Student: How does an antibody grip a mostly helical surface where small nonpolar side chains lie among charged and polar ones? It has to cover the greasy parts while finding partners for the polar groups it takes away from water. The target is biotin--[biotin carboxyl-carrier protein] ligase from Rhodobacterales, possibly just one domain of it.

Its sequence is: MGNFYGTLSLPCNDPETASLRSFVAVLAVDDALRAVMGDGPKLALKWPNDVLLNGGKVAGILLESLVVKGQMWGVAVGIGVNLIAAPDMTQVEDGAVYPVSVKVESGVDVTPDGFLKHLAPAFAQWDRQLTTYGFAPIRTAWLARAARLGETITARLPNENVTGRFDTVDENGYLVLNTAKGPRNIAAADVFF

The starting antibody Fv is: VH: QVQLVQSGAEVKKPGASVKVSCKGSGYTFTFLLIHWVRQAPGQRLEWIGEIHLVIGASRYNQKFKGRVTLTVDISASTAYMELSSLRSEDTAVYYCARDFGPFFGPDIWGQGTLVTVSS VL: DVVMTQSPLSLPVTPGEPASISCRSSQSVLEYDFFDELNWYLQKPGQSPQLLIYGVSILASGVPDRFSGSGSGTDFTLKISRVEAEDVGVYYCMQSGHTPYTFGQGTKVEIK

Folding the sequences together gives this model.
Amino acid sequence: MGNFYGTLSLPCNDPETASLRSFVAVLAVDDALRAVMGDGPKLALKWPNDVLLNGGKVAGILLESLVVKGQMWGVAVGIGVNLIAAPDMTQVEDGAVYPVSVKVESGVDVTPDGFLKHLAPAFAQWDRQLTTYGFAPIRTAWLARAARLGETITARLPNENVTGRFDTVDENGYLVLNTAKGPRNIAAADVFF
Amino acid sequence: QVQLVQSGAEVKKPGASVKVSCKGSGYTFTFLLIHWVRQAPGQRLEWIGEIHLVIGASRYNQKFKGRVTLTVDISASTAYMELSSLRSEDTAVYYCARDFGPFFGPDIWGQGTLVTVSS
Amino acid sequence: DVVMTQSPLSLPVTPGEPASISCRSSQSVLEYDFFDELNWYLQKPGQSPQLLIYGVSILASGVPDRFSGSGSGTDFTLKISRVEAEDVGVYYCMQSGHTPYTFGQGTKVEIK
């Protein structure tokens, strides 16, 4: 296949901080992609768990709680990066950001092992910042790389769509949209540009 | 082209304080850590502490906690280390160093500042 | 504190020959089952330390490929495949897995 797929298990006994690991993961992927491609291609982060390359989805993060006897002891961080090939559009949900690959968008060939050499230290560095200093440095770095910050976007929730100016991500990692009715903090949604 | 330039050598008496500056150039002085490390004559390198430039929080080697204060002036692209209640054992070259890119300790070091404490 | 112990402390070398420096930590510096928090620095005479290797084996930018690092857990090695005159100085290992960060004693490499 040639694409990167990896899962990392981390100790964590606090569900609230486990969800923040998606922010750690996308920052690490962003750093690793810059290391292999250079600064020419445009990278941005789409809340909550996507990495965009030239506007298309190049990577995604999936978190799973690790529970033993009803108690959380960790979180599994699944990381997928389209190094060589992107999924066919017929394999993605309608309305999703179209998938892209590093090879097609940048011309760079990198193996999964070559990518991991950059990803591993980047992940360790960001995760140590989270565990040492809390979410603030992660949040600040994420916002500096955020797609469409300050622009109007739509978040699709199960029972409604919320449209507003993308103002920030709060201290819990929630999307903050400024709507006609005031600010809304959104924990989970599909985001449409 | 990334550089950290430190203030010049200092001679101090026991009980005084010293403040060493570390000015960065060649990139944005944000989104990284600044470490401080010293080297006494004939001894190994010794980590003093670090300051996070985004949140202004510091961590100190407990050996120095209570005598050292790390600060930063983002607008001047300058970090500072102040060490108080100086003793002759504090005679050393003091380095600042950034921590940038994939995590590890210091990667780019200043030129060092000799602080001599003598009666 | 984690104690870092280097061997040898003095290493006279002949240009063109290999050199090897050992570093042991008093406890593991392994994070995430795959990443040891271990760096190598060179302090050339009259200069500040410079990063050679981070994460055990990853060469810093601009560092020649005659340098390599290996090891895991508590035992680490820096190798120079063919020593050059510009490689003289004091080599330090450093761990950043545990606070305070700690350095080895240094290994002085000099031309015979």

Tutor: Every structure and outcome here is a computed prediction, with no assay behind it. Numbering runs sequentially along each chain, not by an antibody scheme. Antibody residues are marked heavy or light, and the others belong to the target. Each trial is compared with the parent sequence, the best design so far.

Student: What does heavy H52M do in CDR-H2?

Tutor: It scores below the parent sequence. The histidine hydrogen-bonds to Q129 and rests against Y133 and P137. Methionine is a poor hydrogen-bond partner, which may be the cost, but the mutant has no reliable predicted pose to inspect.

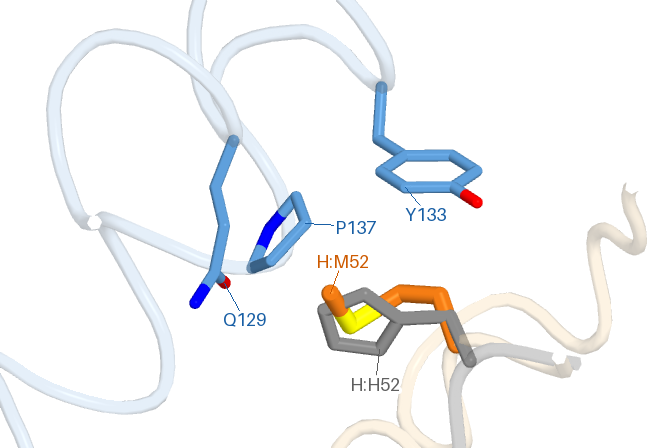
Heavy H52M, with the old side chain gray, the new one orange, and target Q129, Y133 and P137 blue. Each close-up shows one of several predicted models, with close polar atoms joined by dashes; the text goes by what most predictions agree on, which may be fewer bonds.

Student: And heavy V54Y, in the same loop?

Tutor: That design is far less likely to bind, by the model. Valine sits against P137 and T140. A tyrosine ring may be too large there, though the complex is too uncertain to show where it goes.

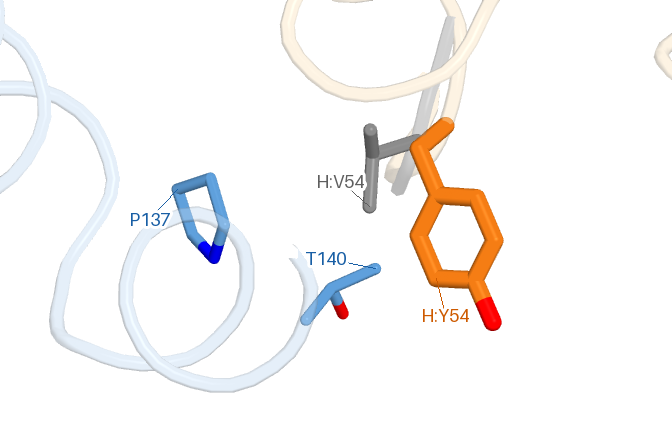
Heavy V54Y beside target P137 and T140.

Student: What about heavy I55L next door?

Tutor: It scores far below the parent sequence. Isoleucine leans on Y133, while the leucine version cannot be placed with confidence. The two side chains are equal in size, so the position of the branch presumably matters.

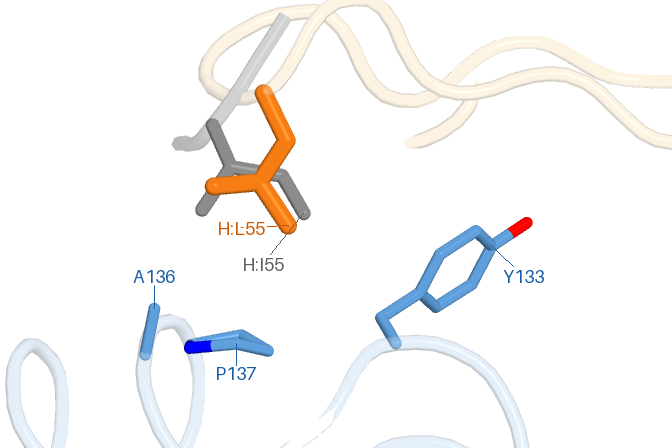
Heavy I55L with target Y133, A136 and P137.

Student: How does heavy R59Y fare?

Tutor: By the model, binding becomes less likely. This CDR-H2 arginine lies near the like charge of R128, but it also contacts T132 and Y133. Tyrosine gives no dependable pose, so I can only infer that the arginine's fit outweighs any repulsion.

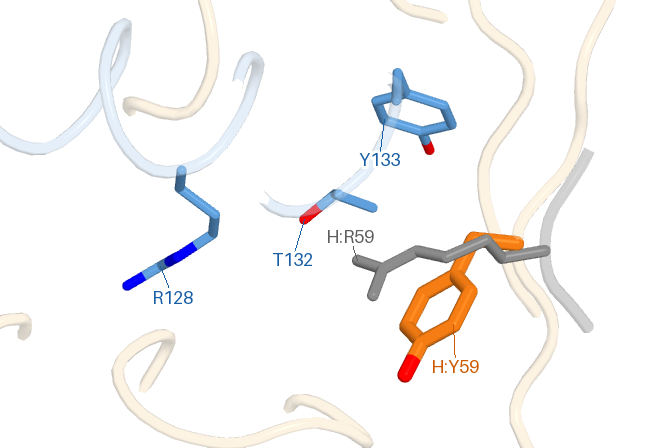
Heavy R59Y near target R128, T132 and Y133.

Student: What happens with light G97L in CDR-L3?

Tutor: It scores above the parent sequence and is carried forward. Glycine and leucine both only graze R128, while heavy F31 loses contact with T140 and light I58 with P121. The contacts don't explain the gain. Leucine might steady the loop, since its backbone is less flexible than glycine's.

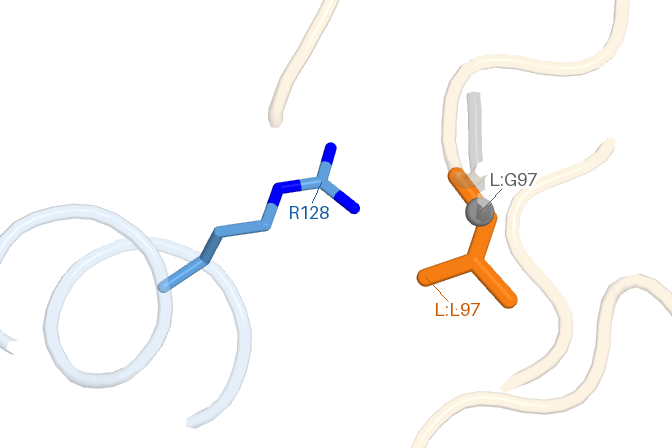
Light G97L next to target R128.

Student: And heavy G101F, a glycine in CDR-H3?

Tutor: This trial scores below its parent. Glycine hardly reaches Q125, whereas phenylalanine lies against target D31, A122 and Q125. Added contact need not help: the ring may shield polar groups from water without offering them a hydrogen bond.

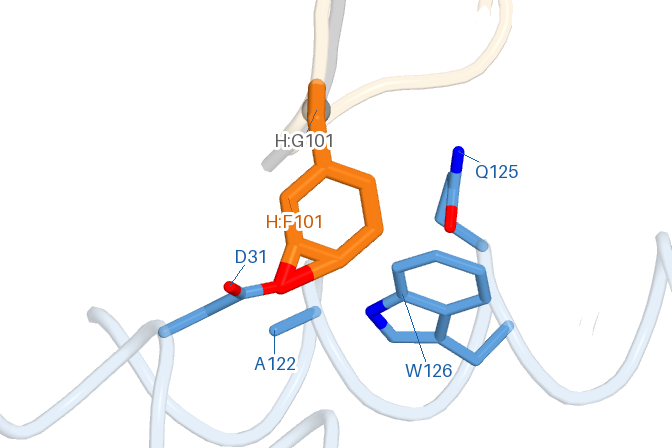
Heavy G101F among target D31, A122, Q125 and W126.

Student: What does light F35Y change in CDR-L1?

Tutor: It scores level with the parent sequence, which stays. Either ring covers P121 and A124, and the added hydroxyl finds no evident partner.

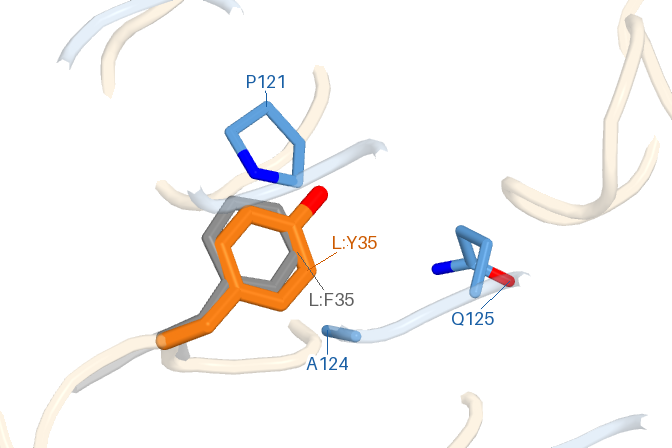
Light F35Y with target P121, A124 and Q125.

Student: Back in CDR-H2, what about heavy H52L?

Tutor: The model makes it far less likely to bind. Leucine keeps the contacts with Y133 and P137, and heavy I55 now reaches P137 too, but the hydrogen bond to Q129 is gone. Together with the methionine result, this suggests that the position needs a polar group as well as bulk.

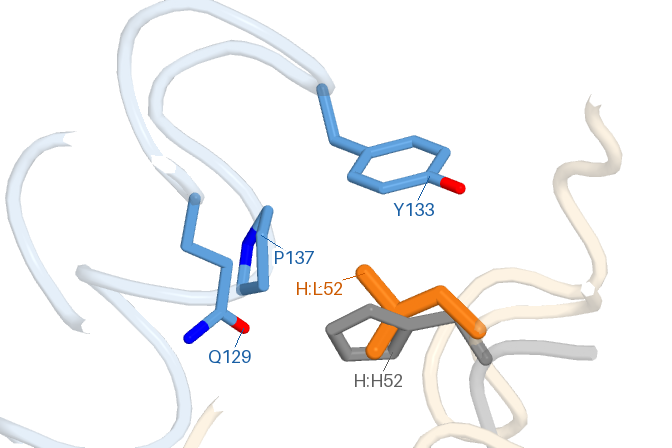
Heavy H52L facing target Q129, Y133 and P137.

Student: How does light E31Y do in CDR-L1?

Tutor: It scores above the parent sequence and replaces it. Glutamate touches only A124. Tyrosine spans A124, D127 and R128 and hydrogen-bonds to D127, which light Y32 gives up. Elsewhere, heavy F31 regains T140, heavy P102 meets Q129 and heavy F103 meets Q125. A neutral ring that donates a hydrogen bond plausibly suits the acidic D127 better than another negative charge does.

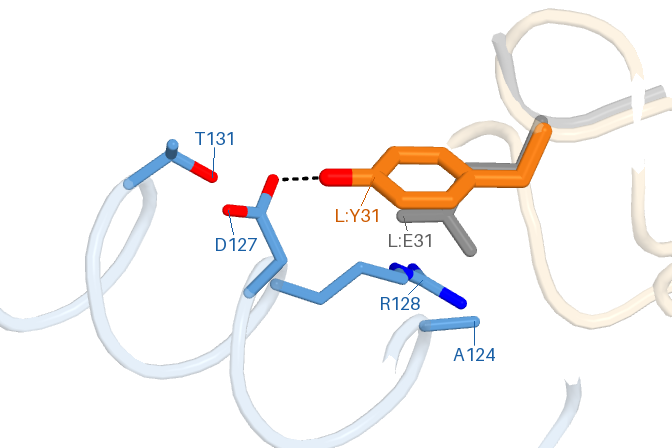
Light E31Y alongside target A124, D127, R128 and T131.

Student: And heavy F31P in CDR-H1?

Tutor: It is about as likely to bind, by the model, and is not kept. Phenylalanine touches T140 and A141, while proline makes no lasting contact, so that patch seems to contribute little.

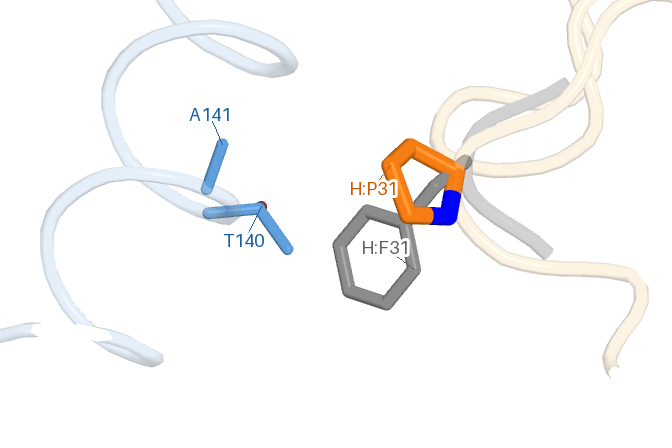
Heavy F31P near target T140 and A141.

Student: What if heavy P102T in CDR-H3 comes with light Y31E?

Tutor: The pair scores far below the parent sequence. Threonine trades proline's contact with Q129 for a faint brush with P121 and Q125. The restored glutamate only skims A124 and R128, and the D127 hydrogen bond returns to light Y32, which leaves P11. Heavy F31 also loses T140, and heavy F103 loses Q125. Undoing the tyrosine probably hurts, but this trial cannot divide the blame.

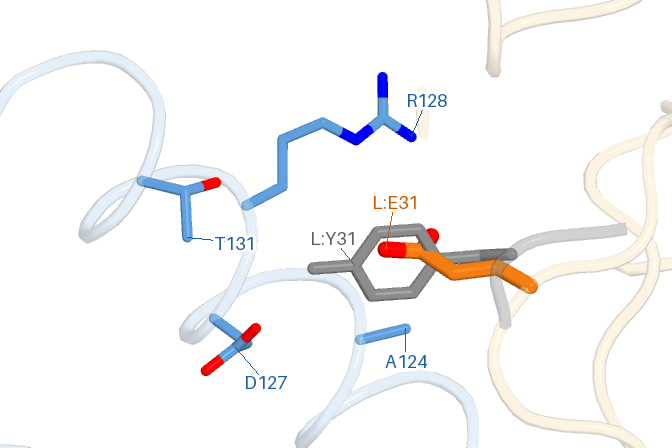
Light Y31E with target A124, D127, R128 and T131.

Student: What comes of light L97W?

Tutor: Binding is less likely, by the model. Leucine's backbone by now hydrogen-bonds to R128. Tryptophan keeps that bond and also presses against R128, while light Y31 gains a bond to the R128 backbone. These contacts don't account for the drop, though the large ring may be awkward for the loop.

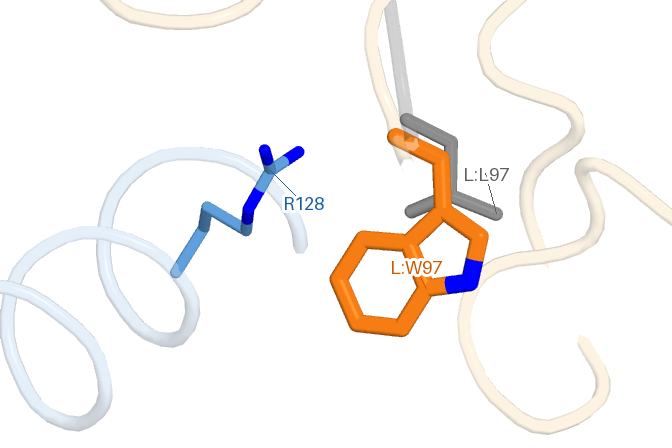
Light L97W beside target R128.

Student: And heavy L33Y in CDR-H1?

Tutor: It scores about the same, so leucine stays. Tyrosine keeps the Y133 contact and adds Q129, and light F35 gains A120. CDR-H3 changes partners: heavy P102 swaps Q129 for a backbone hydrogen bond with A122, heavy F103 leaves Q125 and R128, and heavy F104 picks up R128. The gains and losses may cancel.

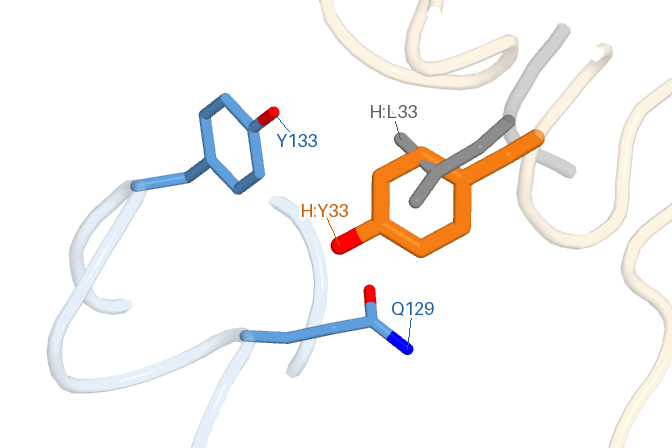
Heavy L33Y with target Q129 and Y133.

Student: How about heavy A57Y in CDR-H2?

Tutor: That one scores below the parent sequence. Both alanine and tyrosine touch Y133, so the larger side chain finds no new partner and may crowd the existing one.

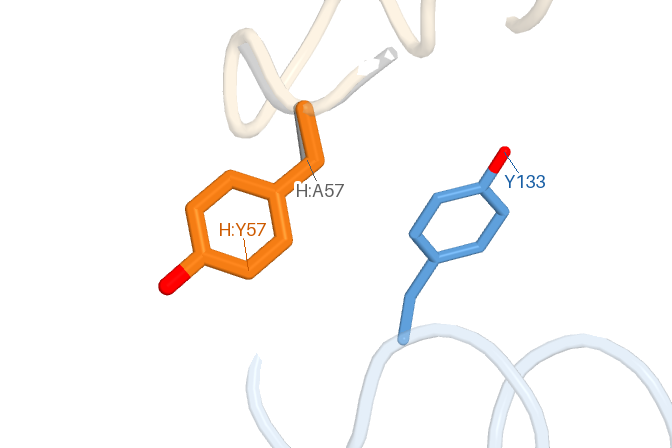
Heavy A57Y next to target Y133.

Student: And heavy A57S together with light F35I?

Tutor: The model finds little difference, and neither mutation is kept. Serine still touches Y133, while isoleucine holds P121 but loses A124. Light F34 gains L10, as heavy F31 loses T140 and heavy F103 loses Q125. Both mutations look tolerable, though opposing effects could be hidden.

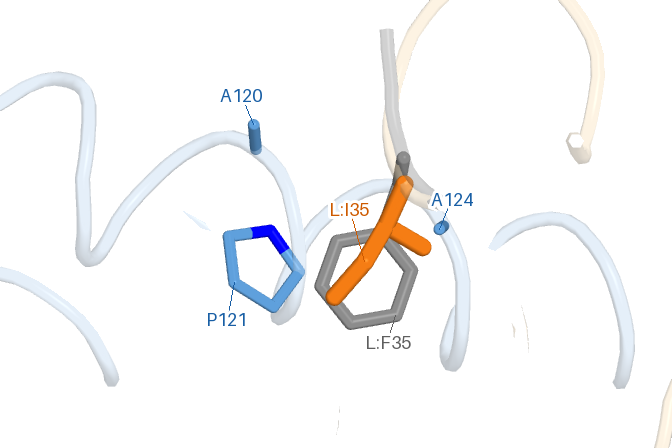
Light F35I near target A120, P121 and A124.

Student: What does light S96R do in CDR-L3?

Tutor: It is more likely to bind, by the model, and joins the parent sequence. Arginine keeps serine's backbone hydrogen bond to R128 but brings a like charge close, which hardly explains a gain. The benefit may lie in a wider shift: light F35 gains A120, light Y54 gains P121 and light I58 gains K117, while heavy P102 leaves Q129 and heavy F103 leaves R128 and Q129.

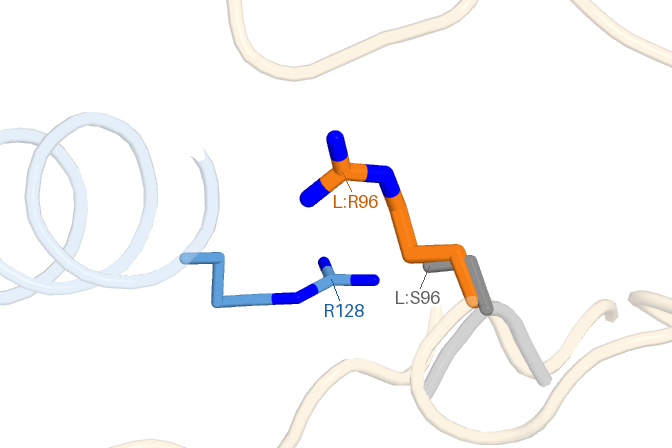
Light S96R beside target R128.

Student: What about heavy H52Q with light F35Y?

Tutor: Together they score above the parent sequence, and both are kept. Like histidine, glutamine hydrogen-bonds to Q129 and contacts Y133 and P137. Tyrosine covers A120, P121 and A124 just as phenylalanine does. Heavy L33 gains Q129, and light E37 loses its packing against R128. Light F35Y alone makes no clear difference in an earlier parent, which points toward the glutamine without proving it responsible.

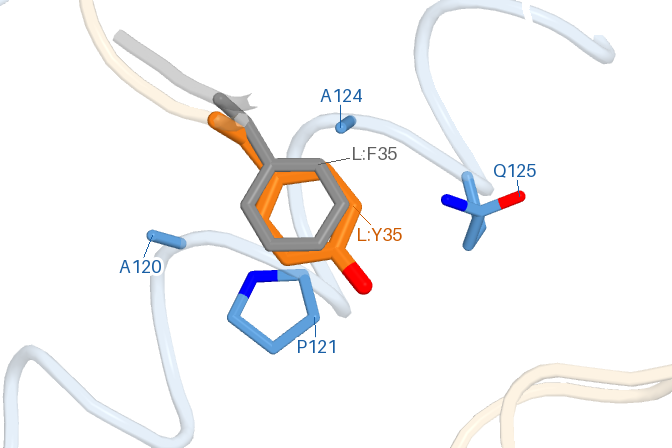
Light F35Y alongside target A120, P121, A124 and Q125.

Student: Which design comes out best overall?

Tutor: That one, which scores far above the start. It carries heavy H52Q with light E31Y, light F35Y, light S96R and light G97L, and its interface is predicted with confidence.

Its sequence is: VH: QVQLVQSGAEVKKPGASVKVSCKGSGYTFTFLLIHWVRQAPGQRLEWIGEIQLVIGASRYNQKFKGRVTLTVDISASTAYMELSSLRSEDTAVYYCARDFGPFFGPDIWGQGTLVTVSS VL: DVVMTQSPLSLPVTPGEPASISCRSSQSVLYYDFYDELNWYLQKPGQSPQLLIYGVSILASGVPDRFSGSGSGTDFTLKISRVEAEDVGVYYCMQRLHTPYTFGQGTKVEIK

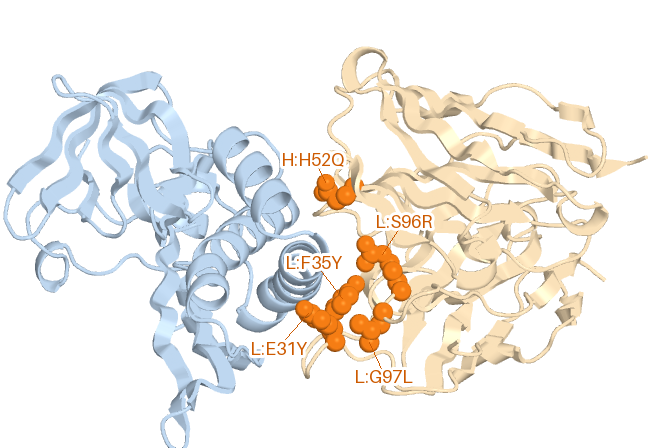
The whole final complex, with the target pale blue, the binder pale orange and side chains that differ from the start as orange spheres.

Student: So what does this target want from a binder?

Tutor: The predictions favor a close CDR-H2 fit around Y133 and P137. That means a side chain at heavy 52 that can hydrogen-bond to Q129, such as glutamine or histidine, with beta-branched heavy V54 and heavy I55 and a small residue at heavy 57. Heavy E50 hydrogen-bonds to Y133, and heavy R59 lies against it.

On the light chain, they favor aromatic rings over the nonpolar stretch from A120 to A124, supplied by light F34 and the fairly tolerant light 35, with light Y31 bonding to D127. R128 is held by a salt bridge from light E37 and hydrogen bonds from light Y101 and the backbones of light R96 and light L97. In the final model, light R96 also bonds to Q125.

The predictions disfavor nonpolar replacements at heavy 52, leucine at heavy 55, and the large rings tried at heavy 54, heavy 57, heavy 59, heavy 101 and light 97. Avoid judging a mutation by added contacts or nearby charge alone: here the model can rank extra contact lower, and it twice prefers an arginine close to R128.